# Side-chain changes in a minibinder against thioredoxin

The target is thioredoxin from Rikenellaceae.

Target sequence: MSDFDGIIHSERLMLVDFYATWCGACKAMDPTLDRVALAMSDMVTIVRIDTSSASSRELVRRYNIVAVPTLMLFFRGECLWRDSGIVSFDRLRSVIRRNRAISRY

Starting binder sequence: MSEFERHLVETFRAIRDDLKAAGLPPAFDSNGPKTAEAARKAVRNYSAEQMRALLKVMKKKVEEEPELEESLLAVYREFRPIYYEKVLREAQ

Modelled complex:
């Protein structure tokens, strides 16, 4: 099982940030993602995937990552939500809380 | 020592007892870390699970003392690359 497959099959909510080092919008998301990581550390774990890396080429193709940043929320291997571009803290918090409640059932 | 490095050391001293109460390995002696490098070295050996426990300690501290949020975010940013690496390795 690849490193990524192991990560997304977690019993925790995994928020995956597909980003690129040249991407200004990706950098603009850093403060928001840092707030989520700290404030919601009991609900979600954040992982970042550098789409400019050759090692990520298969993942970019598999998930049809056509814009960065793209955020995907996984639970037990299933993508529960995705969005591209800048996403507010309040929207991320709402998405995470909603999906945490569902995953507990 | 830069202002940021002094801040990092002081923050780890402030949460030292909370880390111990959470069952995390002692990262420092009774006076806490004396340098930013000592703080980084101590956390370097944490597992991904221990780093998640560290984040929960920091979250609880923000809830108790909201004025510390920016300080604790600065600490998180310092350890963020280490944490991502350990999460990836945990999946192996």

Every structure and binding outcome described here is predicted by computation, and none is measured.

## Round 1: Tyr76 to Arg

With arginine in place of Tyr76 in the binder's fourth helix, the predicted effect is strongly negative. The tyrosine rests against Asp34 and Ala37 on a target helix, whereas the variant cannot be reliably placed on the target. A positive charge may fit poorly beside the binder's own Arg77 and Arg80, even with an aspartate nearby. The starting design remains the current lead.

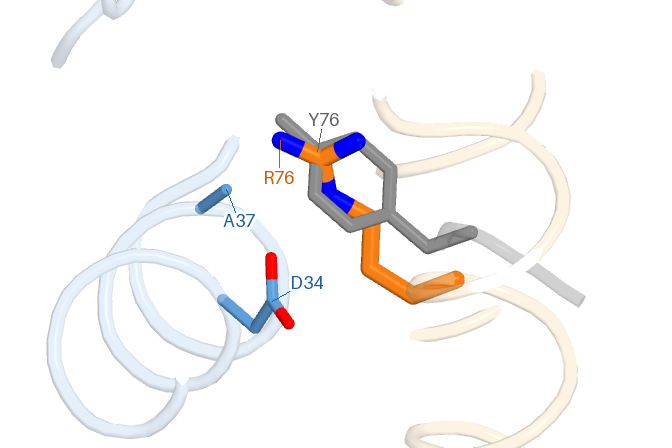
Arginine in place of Tyr76 near Asp34 and Ala37, with the old side chain gray, the new one orange and target residues blue. Throughout, dashed lines are the polar contacts of just the one model drawn; some don't hold up in repeat predictions, and the text doesn't count them.

## Round 2: Leu72 to Phe

Phenylalanine in place of Leu72, also in helix 4, outperforms the starting design in silico. Both side chains only graze the target's Leu38, so direct contact does not explain the gain. The larger ring may instead support the binder's own packing. This variant becomes the current lead.

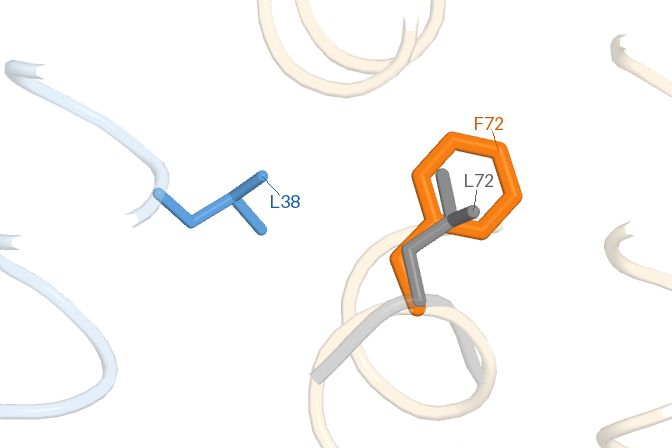
Phenylalanine in place of Leu72, with the target's Leu38.

## Round 3: Tyr76 to Met

Methionine in place of Tyr76 is expected to give a weaker binder. The flexible side chain keeps contact with the target's Asp34 and Ala37 and adds Leu38, while the binder's Arg80 gains a salt bridge to Asp30. However, the binder's Arg77 loses its bridge to Asp34, Met58 leaves Leu38, and Arg52 no longer lies against the target's Arg12. These losses may outweigh the gains, and Tyr76 stays.

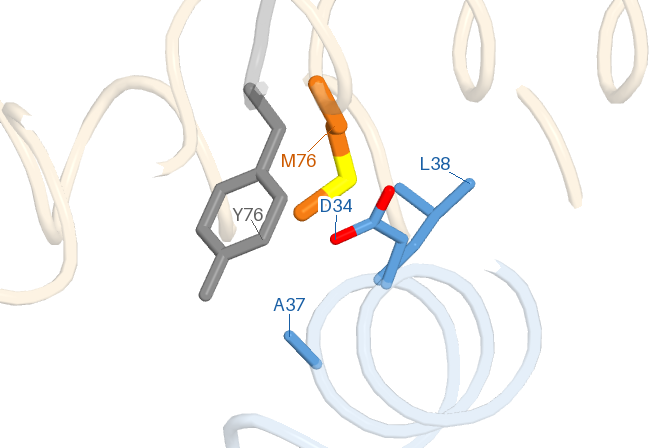
Methionine in place of Tyr76, with the target's Asp34, Ala37 and Leu38.

## Round 4: Arg77 to Tyr

Tyrosine in place of Arg77, in helix 4, underperforms by a wide margin in silico. Arginine forms a salt bridge with the target's Asp34, which the neutral ring hardly reaches. The binder's Tyr83 gains contact with the target's Thr45, but Glu90 loses its bridge to Arg12. The acidic patch appears to need a positive partner here, and Arg77 is kept.

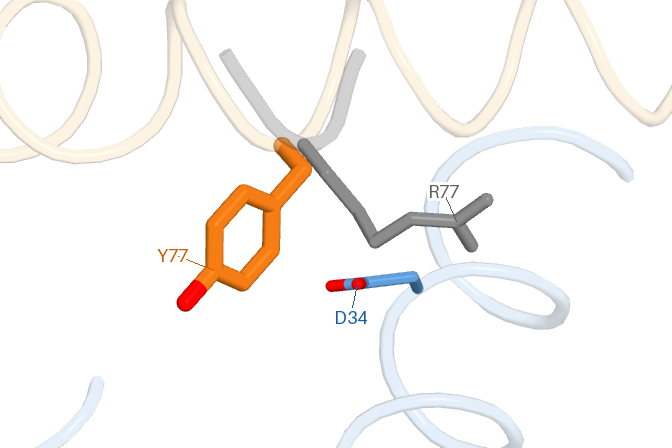
Tyrosine in place of Arg77, with the target's Asp34.

## Round 5: Glu10 to Arg, Leu55 to Arg, Tyr84 to Gly, Leu88 to Arg

This round puts arginine in place of Glu10, Leu55 and Leu88, and glycine in place of Tyr84. A much weaker binder is expected. Leu55, in helix 3, makes a backbone hydrogen bond to the target's Ser41, while Arg55 only brushes Ser41 and Leu38. Gly84 gives up the tyrosine's contacts with the target's Ile46 and Arg48, and Arg88 scarcely meets Ile7, a natural partner for leucine. Position 10 has no lasting target contact in either form. No single change can be blamed, and none is kept.

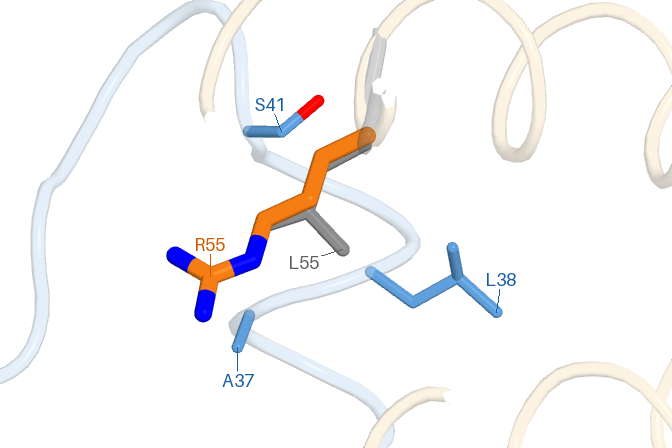
Arginine in place of Leu55, with the target's Ala37, Leu38 and Ser41.

## Round 6: Lys59 to Thr

For threonine in place of Lys59, in helix 3, the predicted effect is neutral. Lysine lies along the target's Ala39 and Asp42 and forms a salt bridge with the latter. Threonine trades that bridge for hydrogen bonds to the target's Ser41 and the backbone of Leu38, while nestling against Leu38 and Ala39. One set of polar interactions seems to compensate for the other. The current lead keeps Lys59.

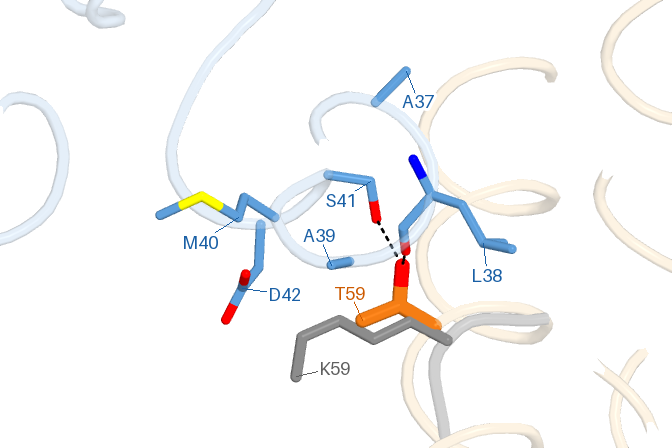
Threonine in place of Lys59, with target residues Ala37 through Asp42.

## Round 7: Ala91 to Met

Methionine in place of Ala91, at the end of helix 4, underperforms in silico. Alanine sits against the target's Gly6 and Ile7; methionine keeps Ile7 but exchanges Gly6 for Met14. A small side chain may allow a closer approach to the glycine, so Ala91 stays.

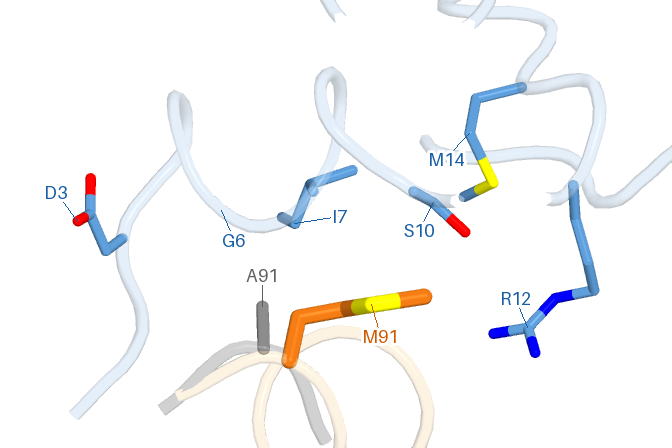
Methionine in place of Ala91, with target residues including Gly6, Ile7 and Met14.

## Round 8: Arg52 to Tyr, Leu55 to Phe, Lys59 to Tyr, Leu88 to Arg

Tyrosine in place of both Arg52 and Lys59, phenylalanine in place of Leu55 and arginine in place of Leu88 have a strongly negative predicted effect. In the current lead, these positions meet the target at Arg12, Ala39, Ser41, Asp42 and Ile7. The variant has no dependable bound arrangement. The rings may crowd helix 3 against the target loops, or the charge may be unwelcome beside Ile7. The set is discarded.

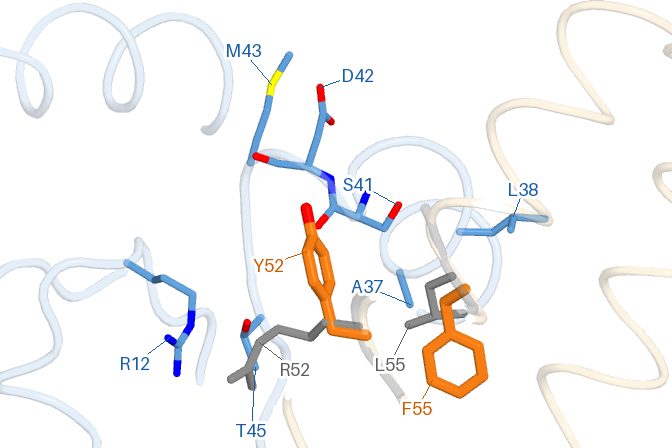
Tyrosine in place of Arg52 and phenylalanine in place of Leu55, laid onto the earlier design's pose near the target's Arg12, Ser41 and Asp42.

## Round 9: Glu49 to Asp, Arg52 to Glu, Glu69 to Arg, Glu90 to Lys

Here the binder carries aspartate in place of Glu49, glutamate in place of Arg52, arginine in place of Glu69 and lysine in place of Glu90. It is expected to be a far weaker binder. Glu52 removes a like-charge pairing with the target's Arg12, yet only skims that residue and Thr45. Lys90 cannot keep the glutamate's salt bridge to Arg12, and positions 49 and 69 lose their faint contacts with the target's Arg12 and Leu38, respectively. Any relief from repulsion appears too small to offset the rest, and the current lead stands.

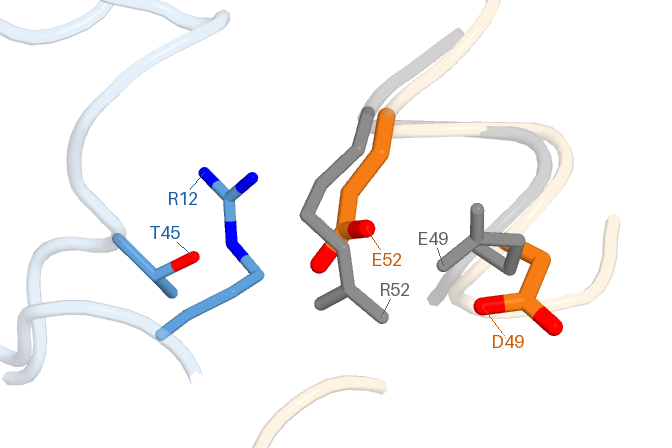
Glutamate in place of Arg52 and aspartate in place of Glu49, with the target's Arg12 and Thr45.

## Round 10: Lys34 to Ala, Tyr76 to Met, Phe79 to Leu, Tyr84 to Gly

Alanine in place of the binder's Lys34, methionine in place of Tyr76, leucine in place of Phe79 and glycine in place of Tyr84 together outperform the current lead in silico. Binder positions 34 and 79 make no lasting target contact before or after. Met76 adds the target's Leu38 to its Asp34 and Ala37 contacts, while Gly84 only grazes Ile46 and Val47.

Nearby, the binder's Arg77 reaches the target's Asp30, and Arg80 gains a salt bridge to Asp30 and contact with Leu33, although Glu90 loses its bridge to Arg12. Less bulk may let helix 4 settle differently. Met76 was unfavorable alone, so the credit belongs to the combination, which becomes the current lead.

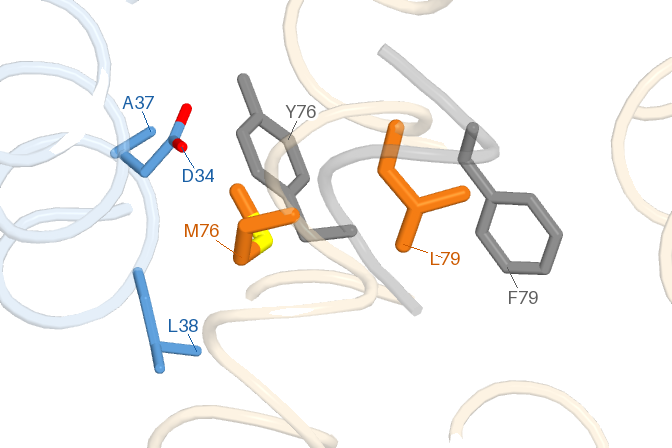
Methionine in place of Tyr76 and leucine in place of Phe79, with the target's Asp34, Ala37 and Leu38.

## Round 11: Leu88 to Ile

The predicted effect of isoleucine in place of Leu88, in helix 4, is negative. Leucine touches the target's Ile7 and Val47, whereas its isomer meets Ile7 and Asp3. Farther along, the binder's Arg77 loses its Asp30 contact and its bridge to Asp34. Branching closer to the backbone may shift the helix, so that shape matters as well as hydrophobicity. Leu88 is retained.

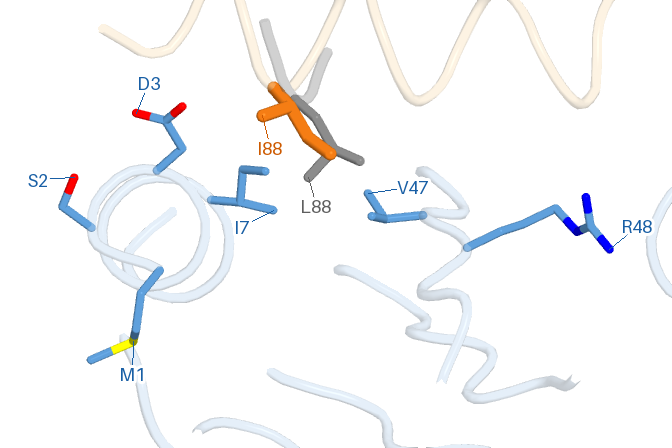
Isoleucine in place of Leu88, with target residues including Asp3, Ile7 and Val47.

## Round 12: Lys59 to Val

Valine in place of Lys59 is expected to make a much weaker binder. Lysine lies against the target's Ala39 and Asp42, but the variant yields no trustworthy complex. Threonine, similar in shape to valine, was tolerated in an earlier lead, which suggests that this position needs a suitably placed polar group. Lys59 remains.

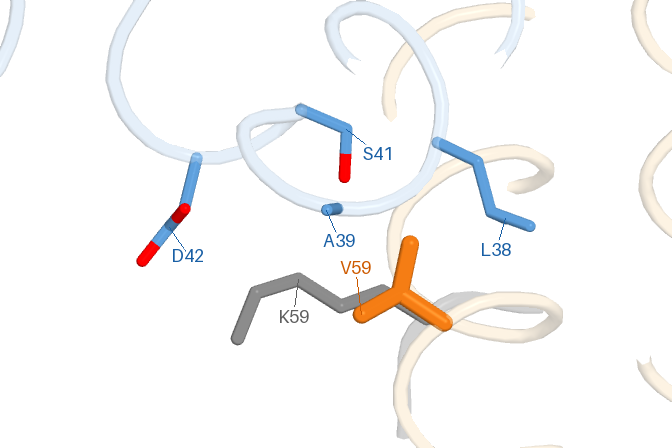
Valine in place of Lys59, laid onto the earlier design's pose beside the target's Leu38, Ala39, Ser41 and Asp42.

## Round 13: Pro26 to Leu, Asn45 to Ser, Lys56 to Leu, Met76 to Leu

With leucine in place of Pro26, Lys56 and Met76, and serine in place of Asn45, the binder underperforms in silico. Its positions 26 and 45 have no steady hold on the target in either form. Leu56 adds contact with the target's Ser41, but Leu76 loses Ala37 and only brushes Asp34 and Leu38. The binder's Arg77 also loses its bridge to Asp34. Leucine may lack the reach of methionine at 76, though that change is not isolated. The set is not carried forward.

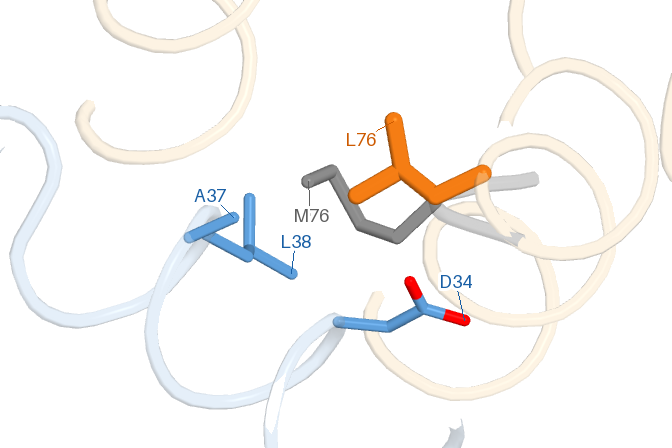
Leucine in place of Met76, with the target's Asp34, Ala37 and Leu38.

## Round 14: Lys59 to His, Arg80 to Ser, Val87 to Leu, Leu88 to Ile

Histidine in place of Lys59, serine in place of Arg80, leucine in place of Val87 and isoleucine in place of Leu88 have a large negative predicted effect. The variant's position on the target is uncertain. In the current lead, Arg80 bridges to the target's Asp30 and Asp34 while lying along Leu33 and Ala37, a role for which serine has neither the charge nor the length. Val87's fit against the target's Thr45 and Val47 may also suffer, and Ile88 was already unfavorable alone. None of the changes is kept.

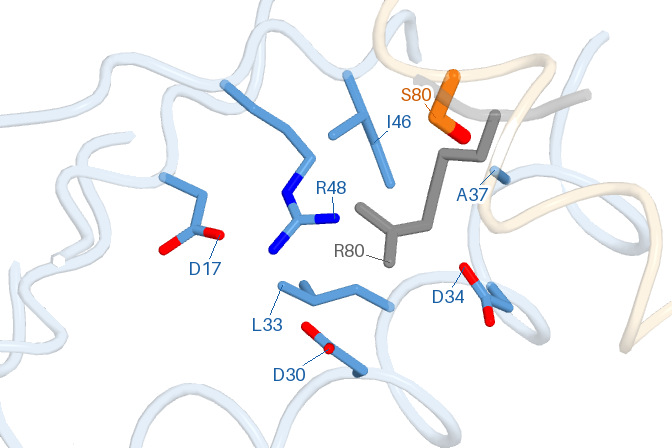
Serine in place of Arg80, with target residues including Asp30, Leu33, Asp34 and Ala37.

## Round 15: Phe72 to Leu

Leucine in place of Phe72, restoring the starting residue, underperforms heavily in silico. Leucine actually makes fuller contact with the target's Leu38. Elsewhere, though, the binder's Leu55 and Tyr83 lose their hydrogen bonds to the target's Ser41 and Thr45, and Arg77 leaves Asp30. As in round 2, the ring seems to act indirectly, perhaps by holding the binder's helices in position. Phe72 stays.

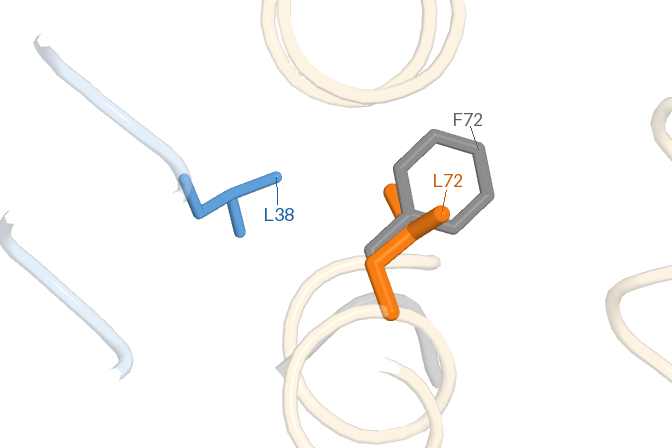
Leucine in place of Phe72, with the target's Leu38.

## Round 16: Arg52 to Glu, Lys59 to Val, Arg80 to Asn, Gln92 to Tyr

This variant has glutamate in place of Arg52, valine in place of Lys59, asparagine in place of Arg80 and tyrosine in place of Gln92. It is expected to be a far weaker binder, and no reliable complex emerges. Asparagine cannot reproduce Arg80's salt bridges, and the contacts of Arg52 with the target's Arg12 and of Gln92 with Asp3 are also at stake. Val59 alone already caused a large drop, so little can be inferred about the others. The current lead is unchanged.

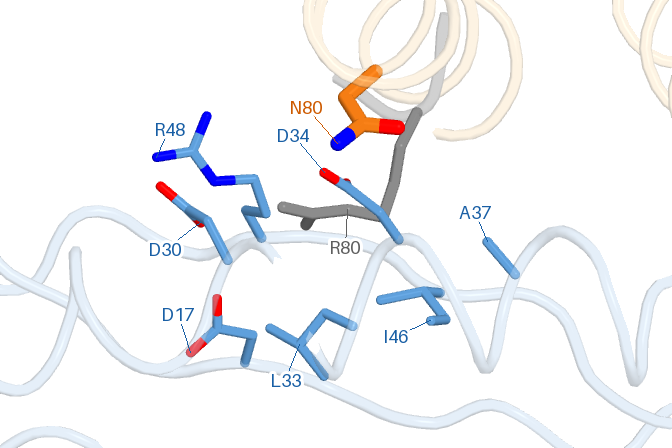
Asparagine in place of Arg80, laid onto the earlier design's pose near the target's Asp30, Asp34 and Arg48.

## Round 17: Lys56 to Leu

Leucine in place of Lys56, in helix 3, is expected to give a stronger binder. Lysine touches the target's Asp42 but brings its positive charge close to Arg12. Leucine keeps Asp42, adds Ser41 and removes the like-charge pairing, which plausibly explains the gain. The loss in round 13 therefore probably arose from the accompanying changes. This variant becomes the current lead.

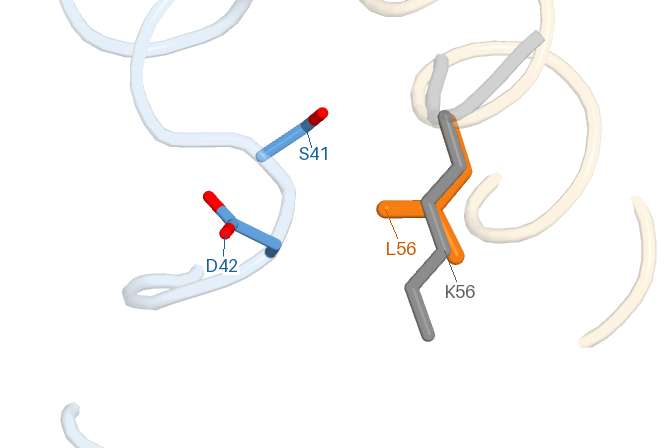
Leucine in place of Lys56, with the target's Ser41 and Asp42.

## Round 18: Gly84 to Trp

For tryptophan in place of Gly84, the predicted effect is sharply negative. Glycine only skims the target's Ile46 and Val47, while the indole lies against Ile46 and Arg48, as the original tyrosine did. But the binder's Arg80, one helical turn away, loses its close fit along the target's Leu33, Asp34 and Ala37. The ring may take up room that this arginine uses in the current lead. Gly84 is kept.

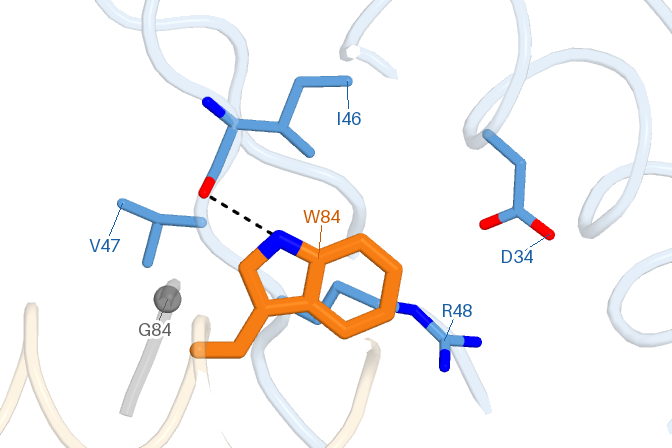
Tryptophan in place of Gly84, with the target's Asp34, Ile46, Val47 and Arg48.

## Round 19: Leu55 to Arg

Arginine in place of Leu55 underperforms greatly in silico. The backbone hydrogen bond to the target's Ser41 survives, but leucine's snug contact with that residue does not. The binder's Arg80 also shifts from the target's Leu33, Asp34 and Ala37 toward Asp30 and the like-charged Arg48. A long, charged side chain at 55 may disturb how both helices sit, and leucine is retained.

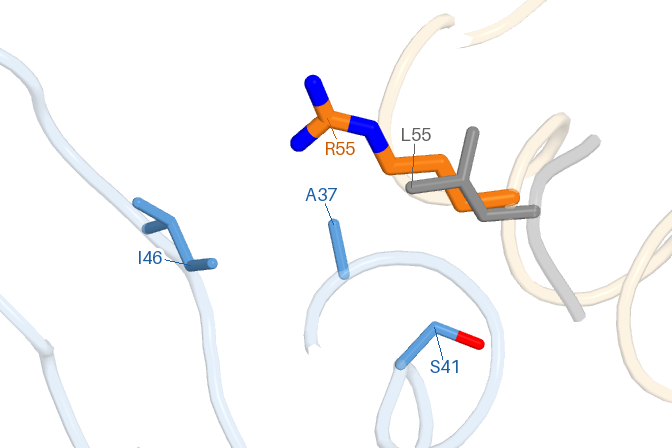
Arginine in place of Leu55, with the target's Ala37, Ser41 and Ile46.

## The final design

The best design overall comes from round 17. It differs from the start at Ala34, Leu56, Phe72, Met76, Leu79 and Gly84, has a confidently modelled interface, and is expected to be a much stronger binder.

Final sequence: MSEFERHLVETFRAIRDDLKAAGLPPAFDSNGPATAEAARKAVRNYSAEQMRALLLVMKKKVEEEPELEESFLAVMRELRPIYGEKVLREAQ

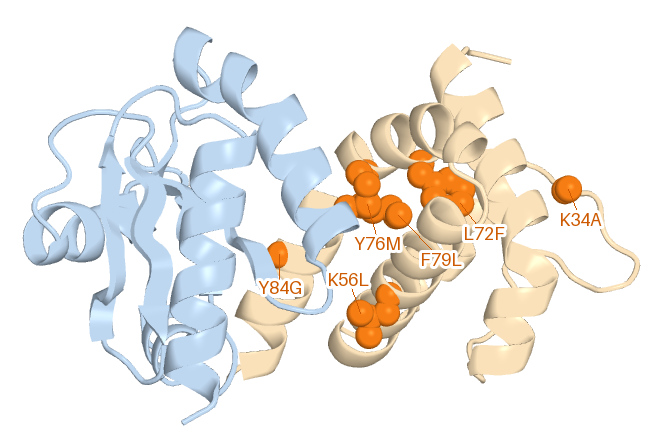
The whole final complex, with the target pale blue, the binder pale orange and the side chains that differ from the start as orange spheres.

## What this target wants from a binder

The predictions favor long, positive side chains at binder positions 77 and 80, facing the target's Asp30 and Asp34. The neighboring Ala37 and Leu38 suit nonpolar partners, supplied by the binder's Met58, Leu73 and Met76. Met76 is favored only in the combination that includes Ala34, Leu79 and Gly84. Phe72 is preferred despite its slight contact with the target.

At the target loop containing Ser41 and Asp42, the predictions favor leucine at binder positions 55 and 56, and lysine or threonine at 59. Toward the end of helix 4, Tyr83 hydrogen bonds to the target's Thr45, while Val87, Leu88 and a small Ala91 cover the patch formed by Ile7, Val47 and Ile49.

They disfavor arginine at binder positions 55 and 76, valine at 59, tyrosine at 77, tryptophan at 84, isoleucine at 88 and methionine at 91. Above all, an added local contact tends not to pay when it comes with a poorer fit of the binder's arginines against the target's acidic helix.